Changing a minibinder against the EH domain of C800.10c

The binder covers a mostly helical surface where nonpolar side chains lie among charged and polar ones. This surface belongs to the EH domain of the uncharacterized calcium-binding protein C800.10c from Schizosaccharomyces pombe.

Target sequence: EMTRYQQMFTTVCPTDGLMDGDRASSIFGRAPLSTEILARVWNLVDTHKRGALDIREFNTGMHIINLLLNGSLKSPPVSISPSFIASAAST

Starting binder, 63 residues: SDEDLKEFLEDLLELVRAVKRAGESKEGREMLRNIRNIVDAIEQRYPLSDEQREIIRRIREAQ

The two are predicted to dock like this:
């Protein structure tokens, strides 16, 4: 019953673990955005290509989803630059 | 779909609760801010069922 929280907790929160990729993609995949857009977000943040995200990668994905949902972005960026990260943190 | 959005909001609520149990951290506060902003964006752009609005209320309350 708490297995989903425990996996997330182990991989995302203060132990510096990785969020399981199936869990992270399930959460992103339910956002009210197209499958194409969500796949692009995943590919942008999954920098380690190991089927899991660390908490910073997950937060970056959540921020991009927010910008797409609120209309600040019409499509995911081509790449994540330091200036994009700085802009994301301020909003 | 309505069921996908409901499940997304339920996932966000569980995530807020997990972050709150984990204690204070910079990454946790960032995650809570992102969730808050996502919920605000959803509420502004989509018609919501009573169930979906109640889950949003709980997300905001858990912050």
């Amino acid at each position: 019953e708490m297995t989903r929280y425990q996996q997330m907790f182990t991989t995302v929160c203060p132990t510096d673990g990785l969020m399981d990729g199936d869990r992270a993609s399930s959460i992103f995949g339910r956002a009210p955005l197209s499958t194409e857009i969500l796949a692009r977000v995943w590919n942008l943040v999954d920098t380690h290509k190991r089927g899991a995200l660390d908490i910073r990668e997950f937060n970056t994905g959540m921020h991009i989803i927010n910008l797409l949902l609120n209309g600040s972005l019409k499509s995911p960026p081509v790449s994540i630059s330091p200036s994009f990260i700085a802009s994301a943190a301020s909003t | 779909s309505d069921e996908d959005l409901k499940e997304f909001l339920e996932d966000l609520l569980e995530l807020v609760r997990a972050v709150k149990r984990a204690g204070e951290s910079k990454e946790g506060r960032e995650m809570l801010r992102n969730i808050r902003n996502i919920v605000d964006a959803i509420e502004q752009r989509y018609p919501l069922s009573d169930e979906q609005r109640e889950i949003i209320r709980r997300i905001r309350e858990a912050q």

All structures and outcomes here are model predictions, and experiments might show something different.

At the start, the binder's first helix lays F8 across target I27, R30, A31 and P32, with E7 and D11 pairing with arginines nearby. Its second helix sets M31 against target I55 and F58, and I38 against target M62, I65 and N66. Every change is made to the binder.

Round 1 makes D4->N/A18->E/Y46->W and scores above the starting design. In helix 1, binder E18 reaches target M8, where alanine only grazed target F9, while position 4 stays marginal. In the loop after helix 2, W46 gives up tyrosine's hydrogen bond to the target P32 backbone but covers both P32 and L69. The added packing may explain the gain, though no single change is isolated. All three are carried forward.

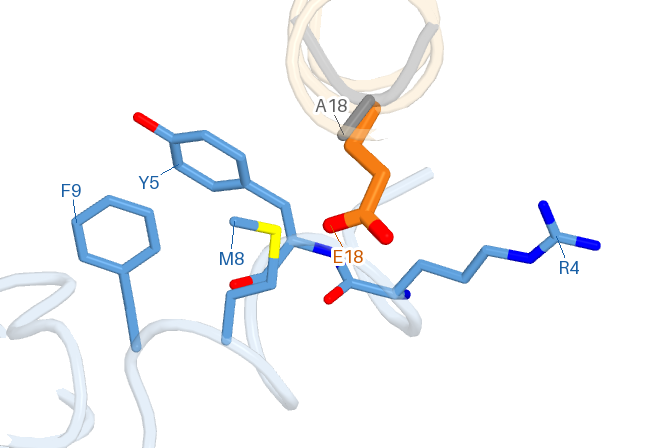
A18->E near target R4, Y5, M8 and F9, with the old side chain gray, the new one orange and target residues blue. The close-ups each come from a single predicted structure, whose polar contacts are dashed; a bond that most other predictions lack is treated as absent in the text.

With L5->Q/E7->W/I38->M in round 2, predicted binding is weaker. In helix 1, position 5 lets go of target P32 and position 7 loses its salt bridge to target R30. Binder M38 still meets target M62, but the pose shifts and binder F8 slips off target A31 and P32. A loosened first helix is a plausible cause, and the changes are dropped.

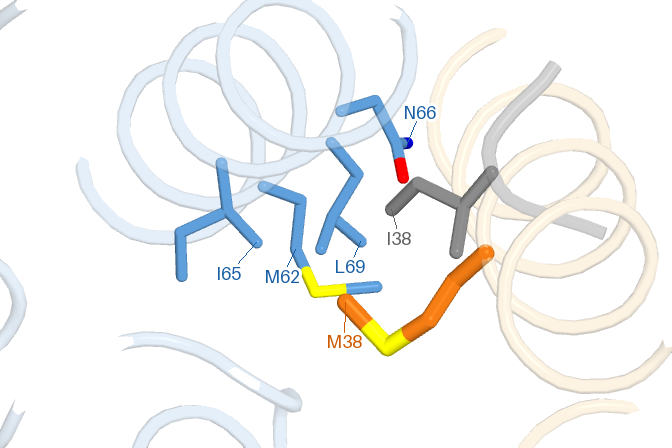
I38->M beside target M62, I65, N66 and L69.

Round 3, D2->S/R53->K/E61->A, scores slightly above the best design so far. Position 2 in helix 1 and positions 53 and 61 in helix 3 make no lasting contact with the target before or after, so contacts do not explain the gain. The changes are kept.

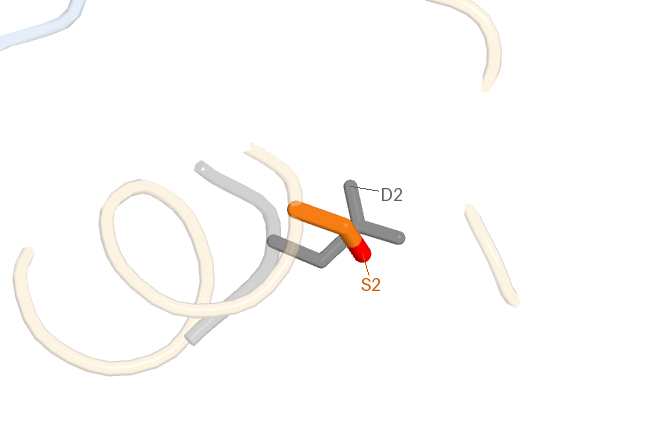
D2->S, with no target residue near enough to draw.

In round 4, D11->A/E18->A/M31->I makes predicted binding far weaker. In the best design so far, binder D11 pairs with target R30, and binder E18 now lies on target T11 and pairs with R23. The alanines erase both salt bridges. Branched I31 keeps target V12 and I55 and adds M8, but loses F58 and N59. Lost charge pairing and altered packing could both contribute, and none of this is kept.

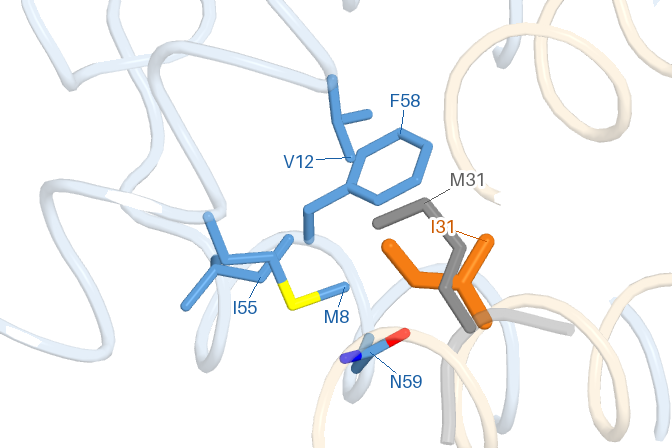
M31->I among target M8, V12, I55, F58 and N59.

Round 5 tries E10->R alone and scores about level with the best design so far. The glutamate in helix 1 has no regular partner, and arginine only brushes target E1. Binder E14 picks up contacts with target M2 and T3, to no evident benefit. Charge at this peripheral position seems to matter little, and E10 stays.

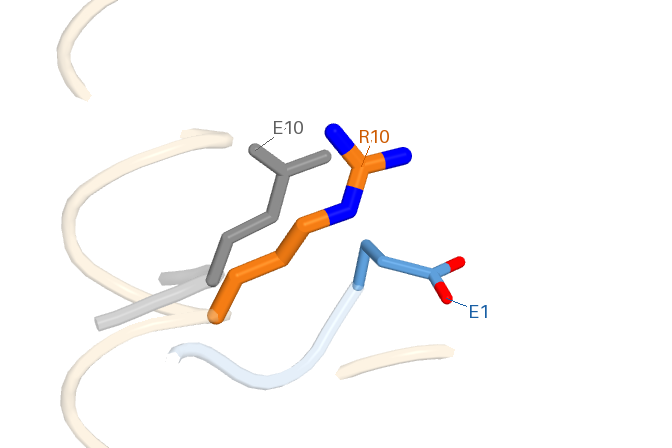
E10->R near target E1.

Round 6 brings F8->W/E18->D/I38->W, and predicted binding is essentially unchanged. Binder W8 keeps phenylalanine's partners and hydrogen bonds to the target I27 backbone, while D18 preserves the salt bridge to target R23. Binder W38 spreads beyond target M62 and N66 to I27, F28, I65 and L69. There appears to be room for the rings, but binder L5, D11 and L15 lose some packing, which may cancel the gains. The set is not adopted.

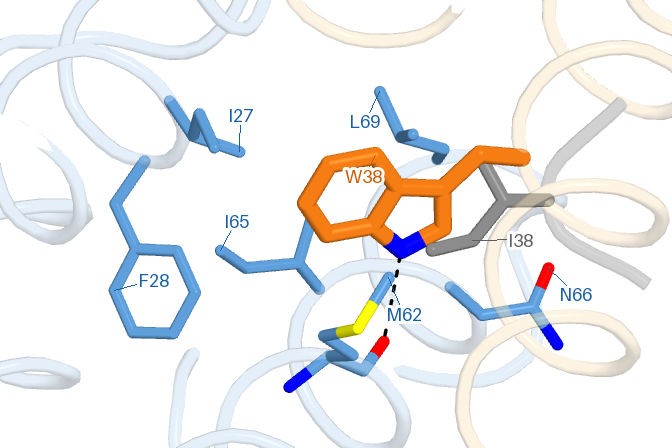
I38->W with target I27, F28, M62, I65, N66 and L69.

For round 7, L15->W/E27->L/W46->F scores below the best design so far. Binder W15 touches more of the target than leucine did, and F46 keeps tryptophan's partners. Early in helix 2, L27 lies on target Y5, M8 and I55, without glutamate's salt bridge to R56 or the backbone hydrogen bond to N59. Binder E30, M31 and N34 also lose contacts, suggesting that helix 2 sits less well. The changes are discarded.

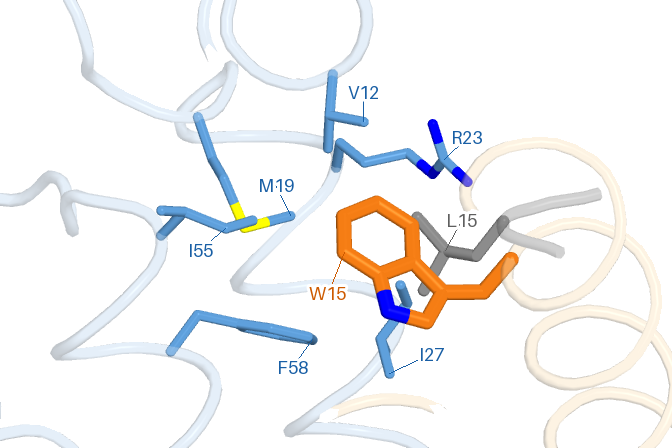
L15->W among target V12, M19, R23, I27, I55 and F58.

After F8->M/L15->D/E30->T in round 8, predicted binding is weaker. Binder M8 falls short of target P32, and binder D15 leaves target I27 and F58 for P14 and S25. In helix 2, T30 keeps target N59 and adds A89. The binder moves, and its D11 parts from target R30. Placing a charge on a nonpolar patch may drive the rearrangement. The round 3 design stands.

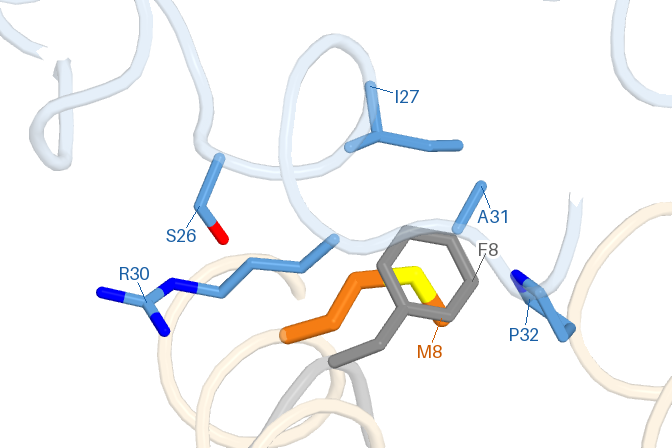
F8->M beside target S26, I27, R30, A31 and P32.

Round 9 tests R45->K, which leaves predicted binding about the same. At the end of helix 2, arginine hydrogen bonds to the target L69 backbone and rests on N70. Lysine lacks that bond but lies against both residues, so the bond appears dispensable. Binder R45 is retained.

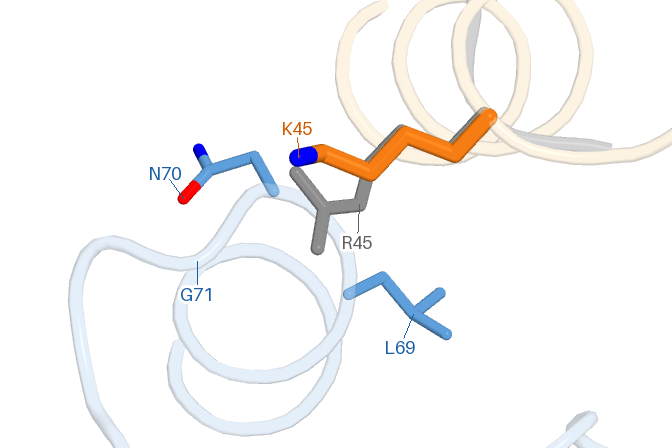
R45->K next to target L69, N70 and G71.

Round 10, E27->W/N37->T/R45->I, scores far below the best design so far. The binder cannot be placed reliably, so there are no new contacts to read. The changes remove the acid that pairs with target R56 and the arginine that bonds to target L69, at opposite ends of helix 2, while binder N37 only skimmed target N66. Disturbing both ends may be too much, and the set is dropped.

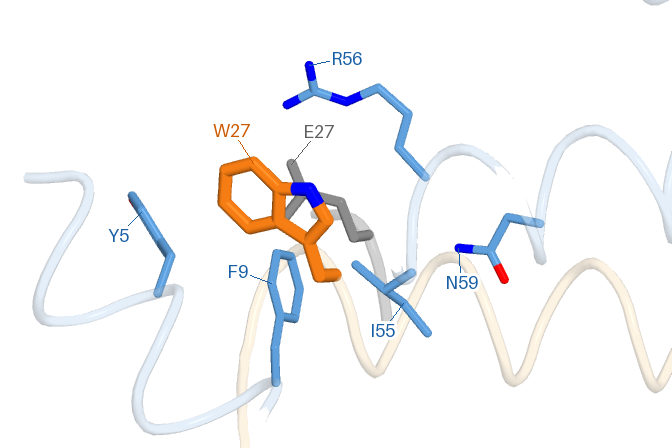
E27->W with target Y5, F9, I55, R56 and N59.

In round 11, F8->L/D11->M/A41->I scores on a par with the best design so far. The smaller L8 keeps target I27 and R30 but not A31 and P32. Binder M11 trades the salt bridge for packing on target S26, I27 and R30, and I41 in helix 2 meets target L69 and N70 as alanine did. Nonpolar contact may thus stand in for the charge pair at position 11. Nothing is carried forward.

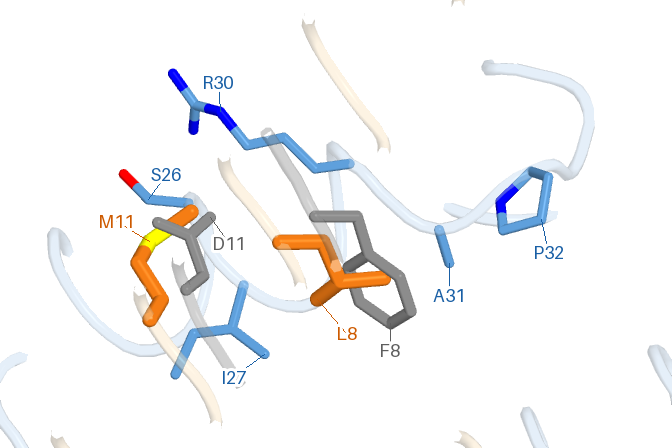
F8->L/D11->M beside target S26, I27, R30, A31 and P32.

Round 12 makes L5->M/D11->V/A41->Y, and predicted binding is far weaker. No dependable pose emerges, so the cause is uncertain. Beforehand, binder L5 touches target P32, D11 pairs with target R30, and A41 sits against target L69 and N70. Tyrosine may be too large where isoleucine fit, and valine is both uncharged and a poor helix former. The changes are set aside.

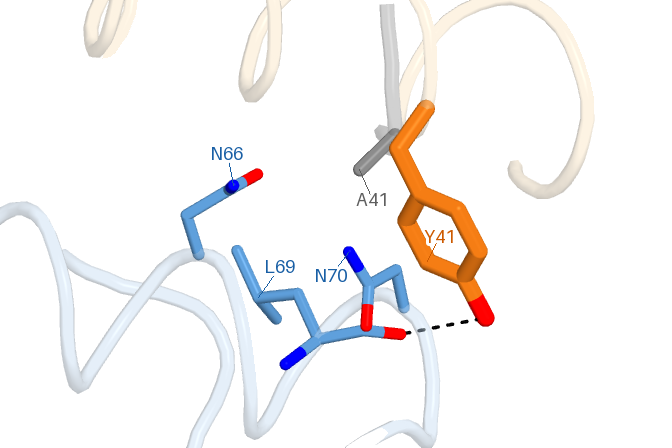
A41->Y near target N66, L69 and N70.

With N4->D/E18->A/Q63->L, round 13 scores slightly below the best design so far. Position 4 still only grazes target R30, and the terminal position 63 stays off the interface. Binder A18 loses the salt bridge to target R23 and most of the contact with T11. Binder D11 and E14 pair with that arginine instead, which may soften the loss. The round 3 design remains.

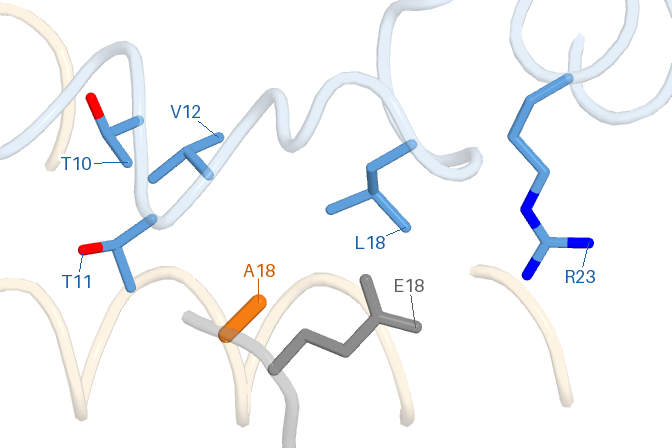
E18->A near target T10, T11, V12, L18 and R23.

Round 14 changes only L12->Q, and predicted binding is slightly stronger. This helix 1 position hardly meets the target: leucine brushes target M62, and glutamine brushes I27 and M62. Elsewhere, binder V19 gains target M8 while binder F8 loses target P32. These small shifts offer no clear explanation. Q12 joins the best design so far.

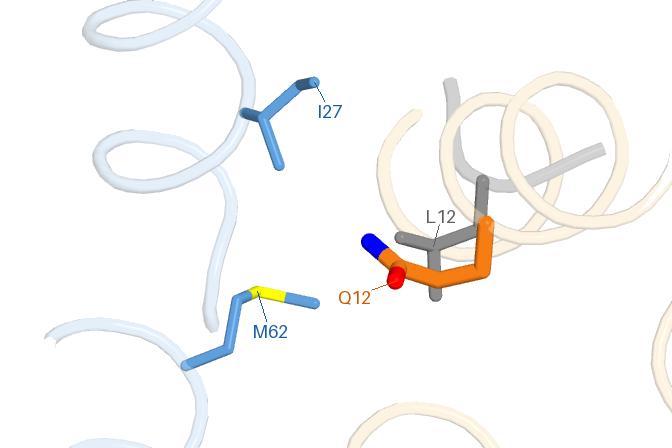
L12->Q near target I27 and M62.

Round 15, Q12->L/N34->Q/W46->K, scores below that design. In the middle of helix 2, the longer Q34 exchanges asparagine's hydrogen bond to the target N59 backbone for bonds to H63 and T91. Binder K46 abandons target P32 and L69, and the reversal at position 12 undoes a slight gain. Each may share in the decline, and none is kept.

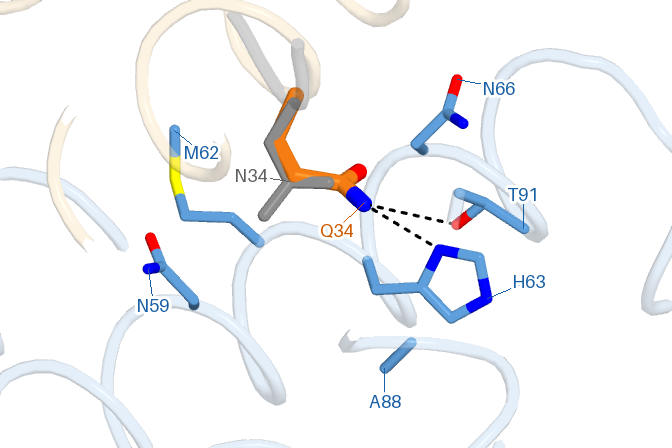
N34->Q among target N59, M62, H63, N66, A88 and T91.

In round 16, S25->I/N34->D/N37->T gives slightly weaker predicted binding. Loop residue I25 reaches target R4 and binder T37 hydrogen bonds to target N66, both from formerly marginal positions. Binder D34 bonds to target H63 and N66 but loses M62 and the N59 backbone. Both replacements for N34 forfeit that backbone bond, which hints at its value, although neither is tested alone. The changes are dropped.

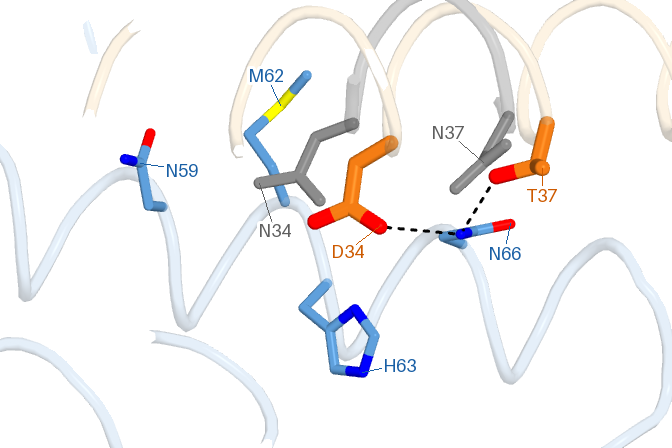
N34->D/N37->T beside target N59, M62, H63 and N66.

Round 17 tries W46->R and scores about even with the best design so far. Arginine keeps target P32, presumably through its long nonpolar stem, and gives up target L69. Tryptophan therefore seems not to be essential. Staying on the proline, which lysine failed to do in round 15, may matter more. Binder W46 stays.

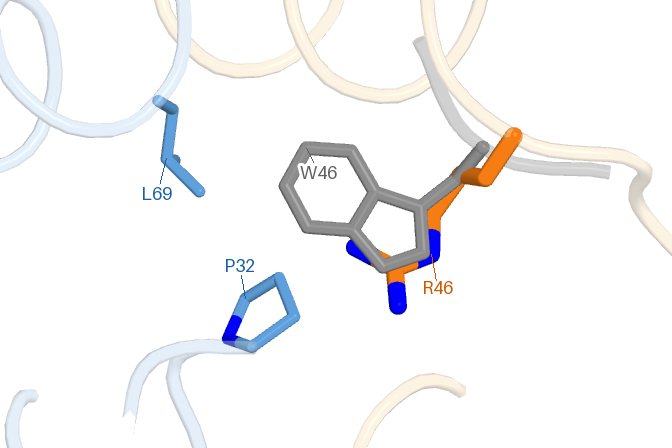
W46->R next to target P32 and L69.

Round 18 makes R33->T, with no appreciable change in predicted binding. From helix 2, arginine rests on the target's terminal T91 and bonds to its backbone, whereas threonine holds no lasting contact. That link to the chain end apparently adds little, and the change is not taken up.

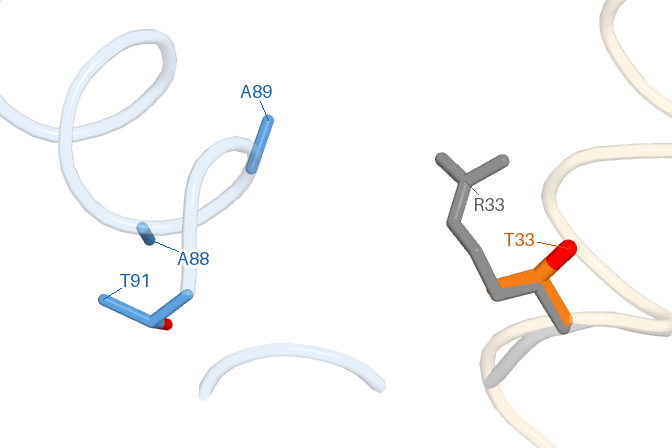
R33->T near target A88, A89 and T91.

The best design overall comes from round 14 and carries D2->S/D4->N/L12->Q/A18->E/Y46->W/R53->K/E61->A. It scores far above the start, and its interface is predicted with confidence.

Final binder: SSENLKEFLEDQLELVREVKRAGESKEGREMLRNIRNIVDAIEQRWPLSDEQKEIIRRIRAAQ

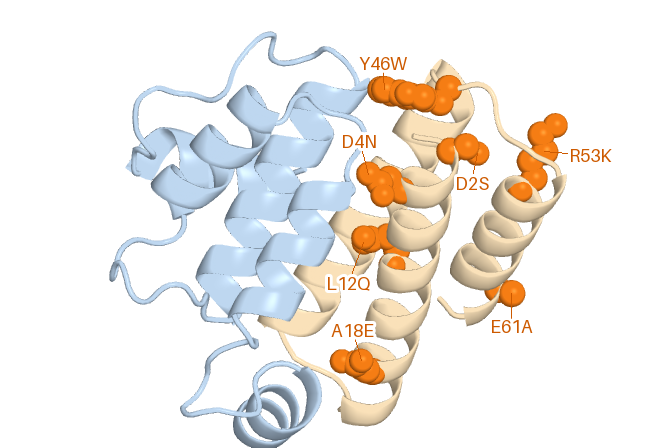
The whole final complex, with the target pale blue, the binder pale orange and side chains that differ from the start as orange spheres.

The predictions favor two helices presenting a continuous nonpolar face. On helix 1, binder L5, F8 and L15 cover target P32, I27 and F58. On helix 2, binder M31, I38, A41 and I42 run from target I55 and F58 past M62 to L69. Tryptophans at positions 8 and 38 are tolerated together but bring no gain. Position 46 suits a side chain that stays on target P32, with tryptophan and arginine about equal.

Around that face, the predictions favor acids opposite the target's arginines: binder E7 and D11 for R30, E14 and E18 for R23, and E27 for R56. In the combinations tried, aspartate can serve at position 18 and methionine at 11. Asparagine at 34, bonded to the target N59 backbone, appears preferable to glutamine or aspartate.

The warnings come from grouped changes and remain inferences. The predictions disfavor stripping several acids from the interface, a charge at position 15, hydrophobic replacements at 7 or 27, a branched residue at 31 and a large aromatic at 41. Extra contacts alone do not reliably strengthen predicted binding, especially when they displace existing ones.